Nanobody substitutions against UPF0235 protein PUV_11520

The starting design is a nanobody that sits on a largely helical surface of its target, UPF0235 protein PUV_11520 from Parachlamydia. Every structure and binding effect described here is computed, not measured.

Target: MTLSQTTLAIKVIPNASRNAILGWENDELKMYIASVPEKGKANEAVIKFLAKFLGLRKQQIQIIRGETNRHKILQIEGIDKTKLIDYINKNMG

Starting design: QLQLVESGGGLVQAGGSMRLSCAASRNIDDYAVGWHRQAPGKQRELVAKINADVTSYADSVKGRFTISRDNTKNTVYLQMNSLKVEDTAVYYCAAWRVLDDEPYWGQGTQVTVSS

Here is the predicted structure of the unmutated complex.
Amino acid sequence: MTLSQTTLAIKVIPNASRNAILGWENDELKMYIASVPEKGKANEAVIKFLAKFLGLRKQQIQIIRGETNRHKILQIEGIDKTKLIDYINKNMG
Amino acid sequence: QLQLVESGGGLVQAGGSMRLSCAASRNIDDYAVGWHRQAPGKQRELVAKINADVTSYADSVKGRFTISRDNTKNTVYLQMNSLKVEDTAVYYCAAWRVLDDEPYWGQGTQVTVSS
């Protein structure tokens, strides 16, 4: 049973043609999200995309800061920071 | 637990096309899936991967190979065009998630490109 959790800073570019991980910029993970910039829909799309990308459940991912801001901080349950960052680096682009 | 079975390999002339399939025993929508290949005497190399519709390719196959998935069939495809003799290898499908210590591997399918 794991009690680990970590945070991930992201920058969201909404209203894109597709979801994509673009890389790191200023210690933020930059991404395109294929969703209209309507309140709540972009956030739902971010969580859905990252859960699928990581192979986690959606409830393991929460936006804890920046709910209405393109710069967001996520809390991710069940994984430590090193493993998360290694996986992202190996699986982006 | 998760089983992967490759199919679609065989003999093809250089310049030809071939599509490989990787059928999974259950839904793999939340898995990263990669096609790897191993030529005789060489190390296994990743040639294409797809993860949440994000795709990437080795430089040696970019523009010639296309990975895609059909989640309704639990299947990932590798479309190989403009095949070259150096593409000759056993092709393996692998699937992994962030918490898996090791990927799940298929048994492989032989692709032979003749001049």

Numbering is sequential along each chain, not by antibody convention. In the binder's CDR1, Asp29 forms a salt bridge with target Lys52. In CDR2, Ala52 and Val54 rest against target Phe49, while Asn51 hydrogen-bonds to target Tyr87 and the Phe53 backbone. In CDR3, Trp96 lies against target Tyr87, and Val98 makes a backbone-to-backbone hydrogen bond with target Leu54, its side chain nestling among target Leu54, Leu56, Ile79 and Tyr87. Each design modifies the best so far, called the incumbent, and substitutions always refer to the binder.

1. What do A52D, S56Y and V98I do to the starting design? Result: They are predicted to be severely damaging. No reliable pose emerges. Binder Ala52 touches target Phe49, Lys52 and Phe53, so aspartate may bury a charge against aromatic rings, although its effect is not isolated.

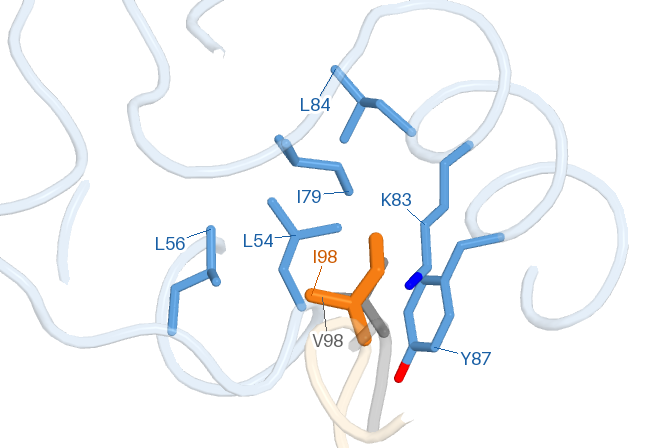
V98I, with the old side chain gray, the new one orange, and target residues including Leu54, Ile79 and Tyr87 blue. In every panel, a dashed line is a polar contact in that particular model; the text counts only contacts that most of the models share.

2. How do K49T, N51T and V98Y fare? Result: They are expected to reduce affinity sharply. The binder's placement becomes uncertain. Threonine may not reach the hydrogen-bond partners of binder Asn51, and tyrosine may crowd the hydrophobic patch around binder Val98.

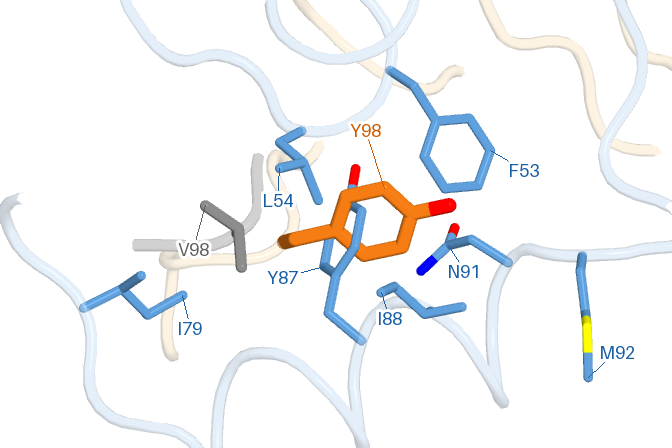
V98Y, overlaid on the incumbent's pose, near target Leu54, Ile79 and Tyr87.

3. What follows from D29I, N51D and V98I? Result: The trio is predicted to destabilize the complex greatly. With no dependable pose, the reasons are inferred: isoleucine cannot keep the salt bridge to target Lys52, and aspartate lacks asparagine's side-chain hydrogen-bond donor.

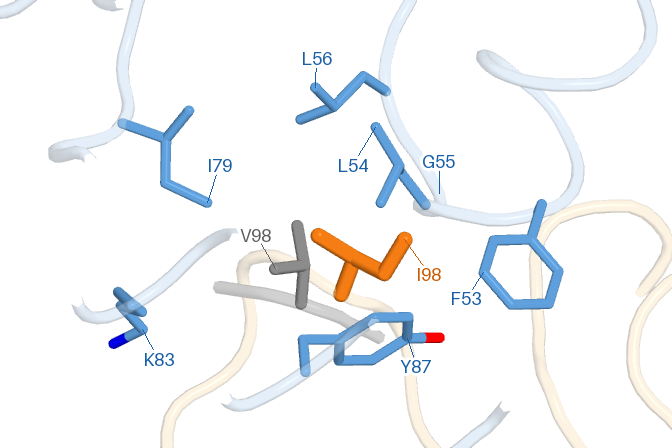
V98I, overlaid on the incumbent's pose, near target Leu54, Leu56 and Tyr87.

4. What about N51Q, A52G and V98L? Result: This set is predicted to be damaging. The new contacts cannot be assigned. Glycine removes the methyl group facing target Phe49 and Phe53 and may loosen CDR2, but any of the substitutions could contribute.

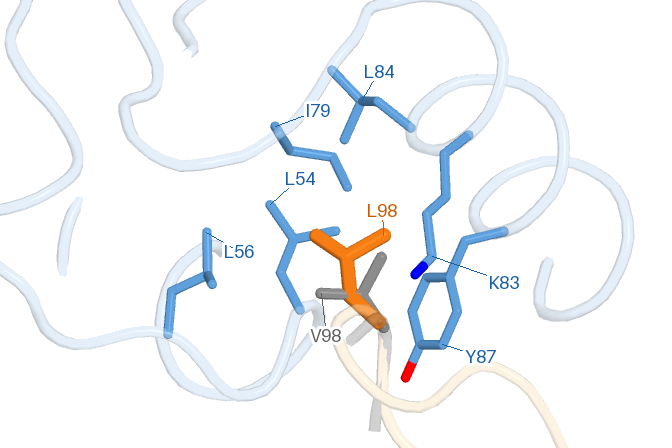
V98L among target Leu54, Leu56, Ile79 and Tyr87.

5. What happens when D30N accompanies V98L? Result: The pair is expected to enhance affinity, and both are carried forward. Binder Asn30 settles against target Gly55, which aspartate only grazes. Binder Leu98 keeps the backbone bond to target Leu54, trades contact with target Leu56 for Lys83 and Leu84, and adds a backbone hydrogen bond to Lys83. Fuller packing at either site may explain the gain.

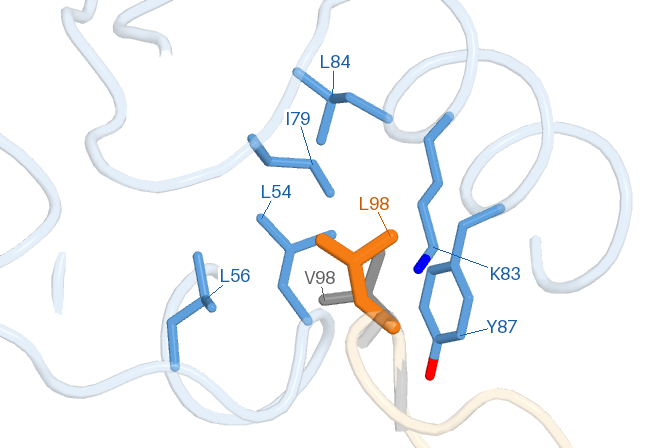
V98L among target Leu54, Lys83, Leu84 and Tyr87.

6. What does W96H do alone? Result: It is predicted to be tolerated, with no clear change, and the incumbent keeps Trp96. Histidine gives up the packing against target Tyr87 and the hydrogen bond to target Asn91, but its backbone bonds to Tyr87. The large indole ring therefore seems dispensable.

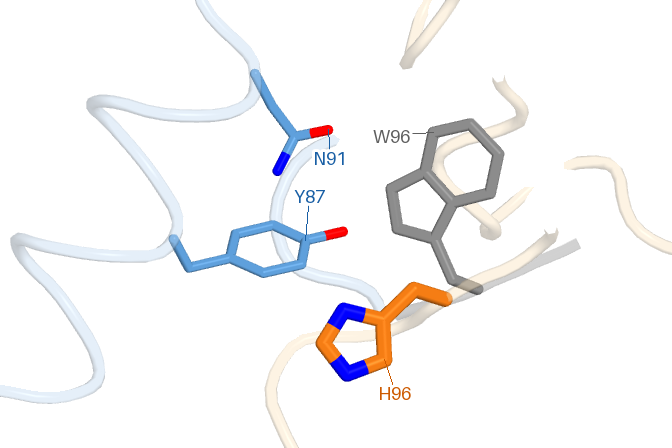
W96H beside target Tyr87 and Asn91.

7. How does V54I affect the complex? Result: It is predicted to stabilize it, and Ile54 joins the incumbent. Valine meets target Phe49, whereas isoleucine also reaches target Ile21 and Phe53. The extra carbon probably covers this hydrophobic surface more fully.

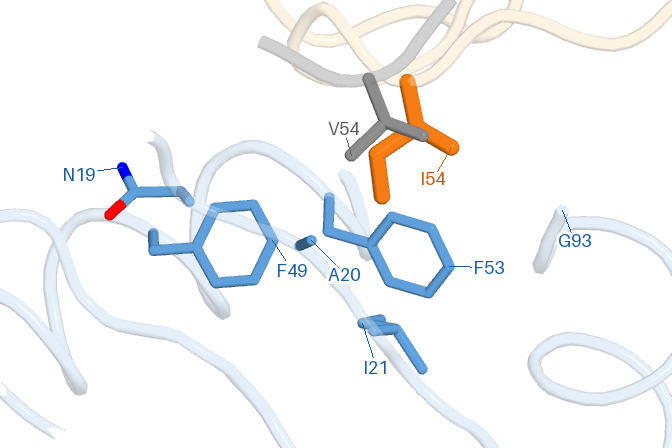
V54I beside target Ile21, Phe49 and Phe53.

8. What comes of combining N51D with L98I? Result: The combination is expected to reduce affinity steeply. No convincing pose is found. Aspartate probably forfeits the bond from binder Asn51 to the target's Phe53 backbone, while isoleucine, branching nearer the backbone, may not reproduce leucine's fit.

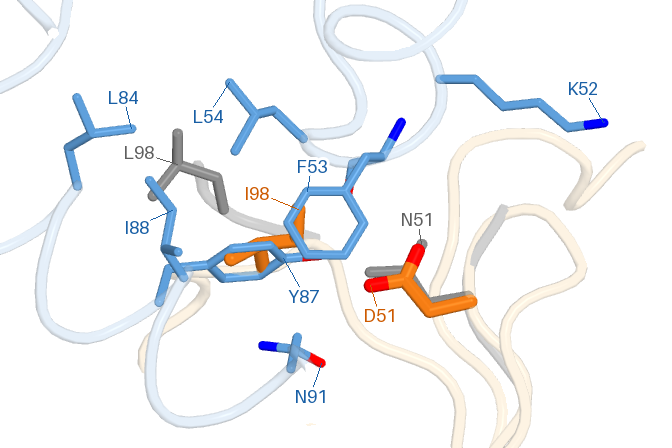
L98I and N51D, overlaid on the incumbent's pose, near target Phe53, Leu54 and Tyr87.

9. How do N51Q, I54L and D101Q fare? Result: They are predicted to be advantageous, and all three are kept. Binder Gln51 retains the bond to the target's Phe53 backbone and adds hydrogen bonds to target Tyr87 and Asn91, plausibly through its longer reach. Binder Leu54 stays on target Phe49, exchanging Ile21 and Phe53 for Asn19, and binder position 101 loses a marginal contact with target Lys83. Elsewhere, binder Asp53 gains a salt bridge with target Lys52, and binder Lys49 shifts its hydrogen bond from the backbone of target Lys90 to that of Asn91. No single substitution can claim the credit.

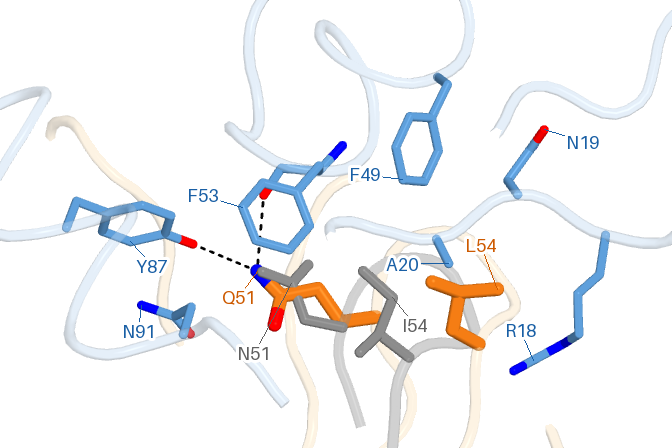
N51Q and I54L near target Asn19, Phe49, Phe53, Tyr87 and Asn91.

10. What is the effect of D53S with L98H? Result: They are predicted to be highly damaging. The pose is unresolved, but serine cannot form the salt bridge to target Lys52, and polar histidine probably suits the patch around target Leu54 and Ile79 poorly.

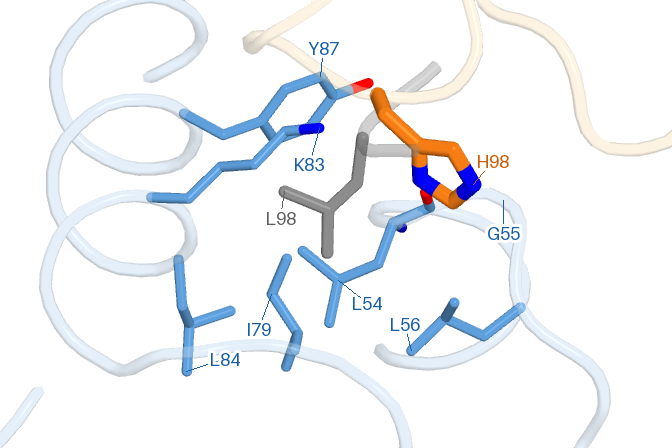
L98H, overlaid on the incumbent's pose, near target Leu54, Ile79 and Tyr87.

11. Where do L54W, L98Y and L99I lead? Result: They are predicted to destabilize the complex severely. No trustworthy arrangement appears. The incumbent's leucines cover target residues including Phe49, Leu56 and Ile79, where bulky rings or altered branching may not fit.

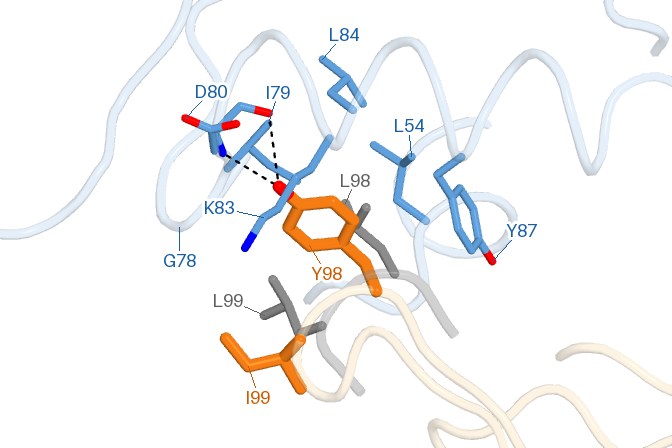
L98Y and L99I near target Leu54, Ile79 and Tyr87.

12. What do D53E, L54G and L98P bring? Result: They are expected to reduce affinity greatly. The binder has no well-defined position. Proline lacks the amide hydrogen that may be needed for backbone pairing with target Leu54, and glycine offers target Phe49 no side chain.

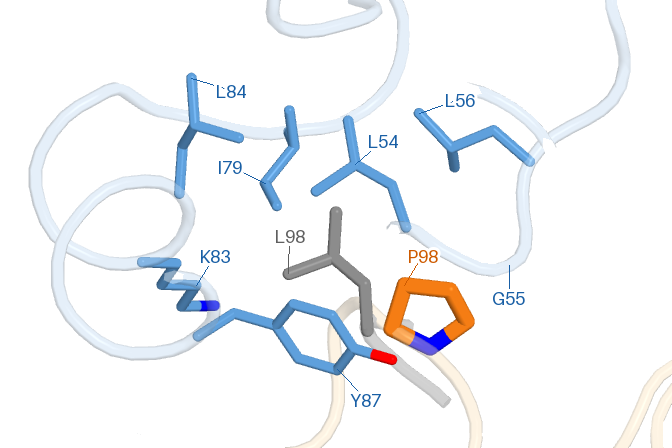
L98P near target Leu54, Gly55 and Leu56.

13. What about N30Y, L98V and L99Q? Result: They are predicted to stabilize the complex, and this design becomes the incumbent. Binder Tyr30 lies against target Ala51 and Lys52 instead of Gly55. Binder Val98 resumes its starting contacts, releasing target Lys83 and Leu84, while binder Gln99 keeps target Leu56 but loses Ile79. Binder Ser56 also gains a hydrogen bond to the target's Gly93 backbone. The new ring and bond may outweigh the lost packing, though the contributions cannot be separated.

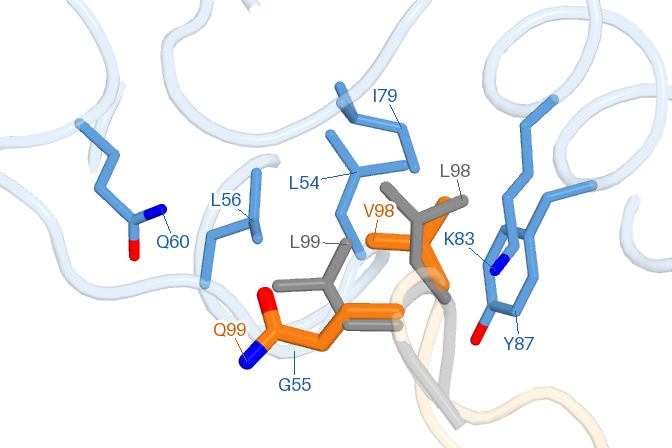
L98V and L99Q near target Leu54, Leu56, Ile79 and Tyr87.

14. How does the complex respond to Y30F, K49Y and S56L? Result: The set is predicted to be very damaging. The pose becomes unclear. Binder Lys49 and Ser56 bond to the target's backbone at Asn91 and Gly93, so replacing them may release that edge of the interface. The importance of binder Tyr30's hydroxyl remains unknown.

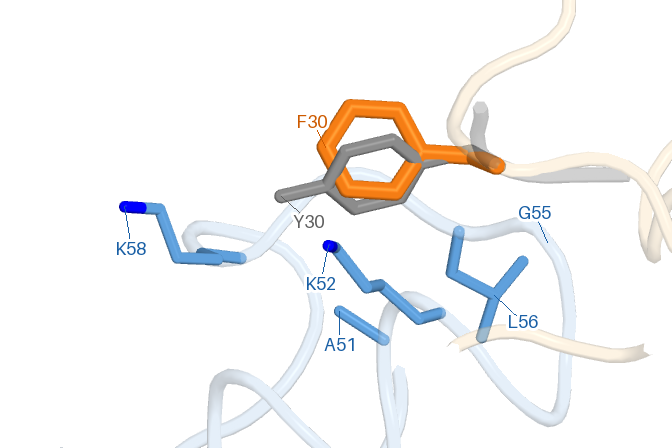
Y30F, overlaid on the incumbent's pose, near target Ala51 and Lys52.

15. What happens with Q51T, R97I and V98W? Result: They are expected to reduce affinity drastically. No pose is reliable enough to inspect. Threonine is probably too short for binder Gln51's hydrogen bonds, and tryptophan may overfill the space between target Leu54 and Tyr87.

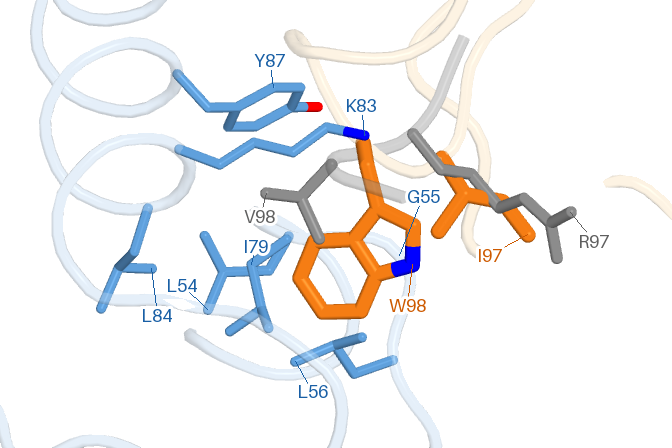
V98W and R97I, overlaid on the incumbent's pose, near target Leu54, Gly55 and Tyr87.

16. What follows from S56T and R97T? Result: The pair is predicted to be tolerated, with no clear gain, so the incumbent stands. Binder Thr97 rests on target Gly55 as arginine does, suggesting that this contact needs no charge. Binder Thr56 loses the hydrogen bond to target Gly93, and binder Leu54 leaves target Asn19, at little apparent net cost.

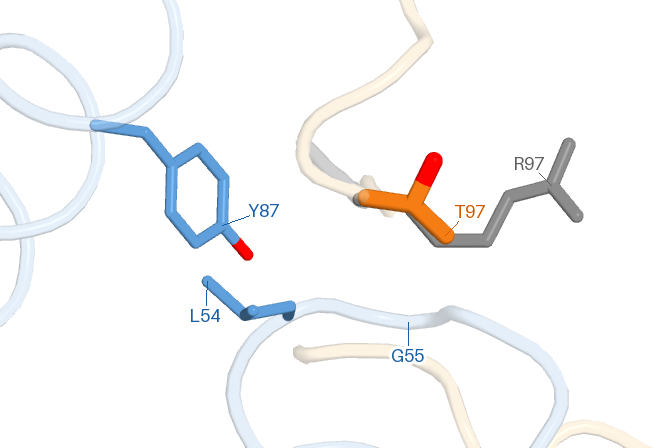
R97T beside target Leu54, Gly55 and Tyr87.

17. How do Y30K, D53R and S56G fare? Result: They are predicted to destabilize the complex strongly. The placement is again uncertain. Binder Tyr30 and Asp53 both contact target Lys52, so positive charges there probably replace ring packing and a salt bridge with repulsion.

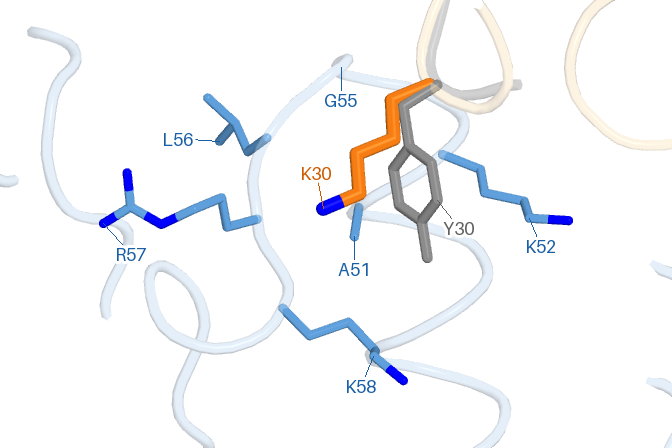
Y30K, overlaid on the incumbent's pose, near target Lys52, Arg57 and Lys58.

Design 13 is the best overall, with a confidently modelled interface and far better predicted binding than the start. It differs from the start by D30Y, N51Q, V54L, L99Q and D101Q.

Final design: QLQLVESGGGLVQAGGSMRLSCAASRNIDYYAVGWHRQAPGKQRELVAKIQADLTSYADSVKGRFTISRDNTKNTVYLQMNSLKVEDTAVYYCAAWRVQDQEPYWGQGTQVTVSS

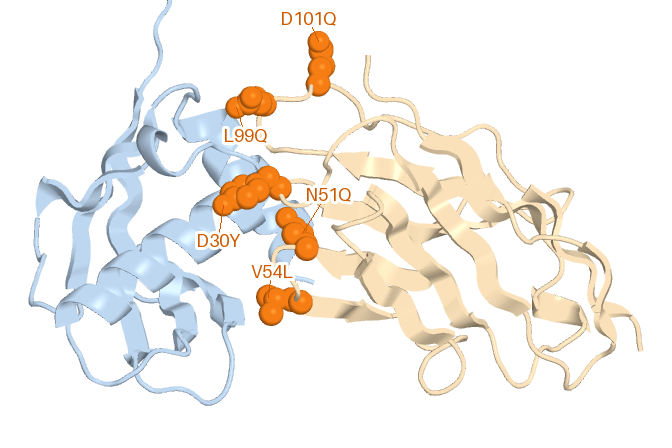
The final complex, with the target pale blue, the binder pale orange, and side chains that differ from the start as orange spheres.

Against this target, the predictions favor valine or leucine at binder position 98, pairing with the target's Leu54 backbone and filling the neighboring hydrophobic patch. In CDR2, they favor alanine at 52 and isoleucine or leucine at 54 against target Phe49, with an amide at 51, glutamine in the best design, bonding to the target's Phe53 backbone. Around target Lys52, the preferred binder offers aspartates at 29 and 53 and tyrosine at 30. Binder positions 56, 96, 97, 99 and 101 allow some variation.

The predictions disfavor designs carrying rings or isoleucine at binder position 98, aspartate or threonine at 51, aspartate or glycine at 52, tryptophan or glycine at 54, replacements for Lys49, or positive charges facing target Lys52. These cautions all come from combined substitutions, so each remains an inference.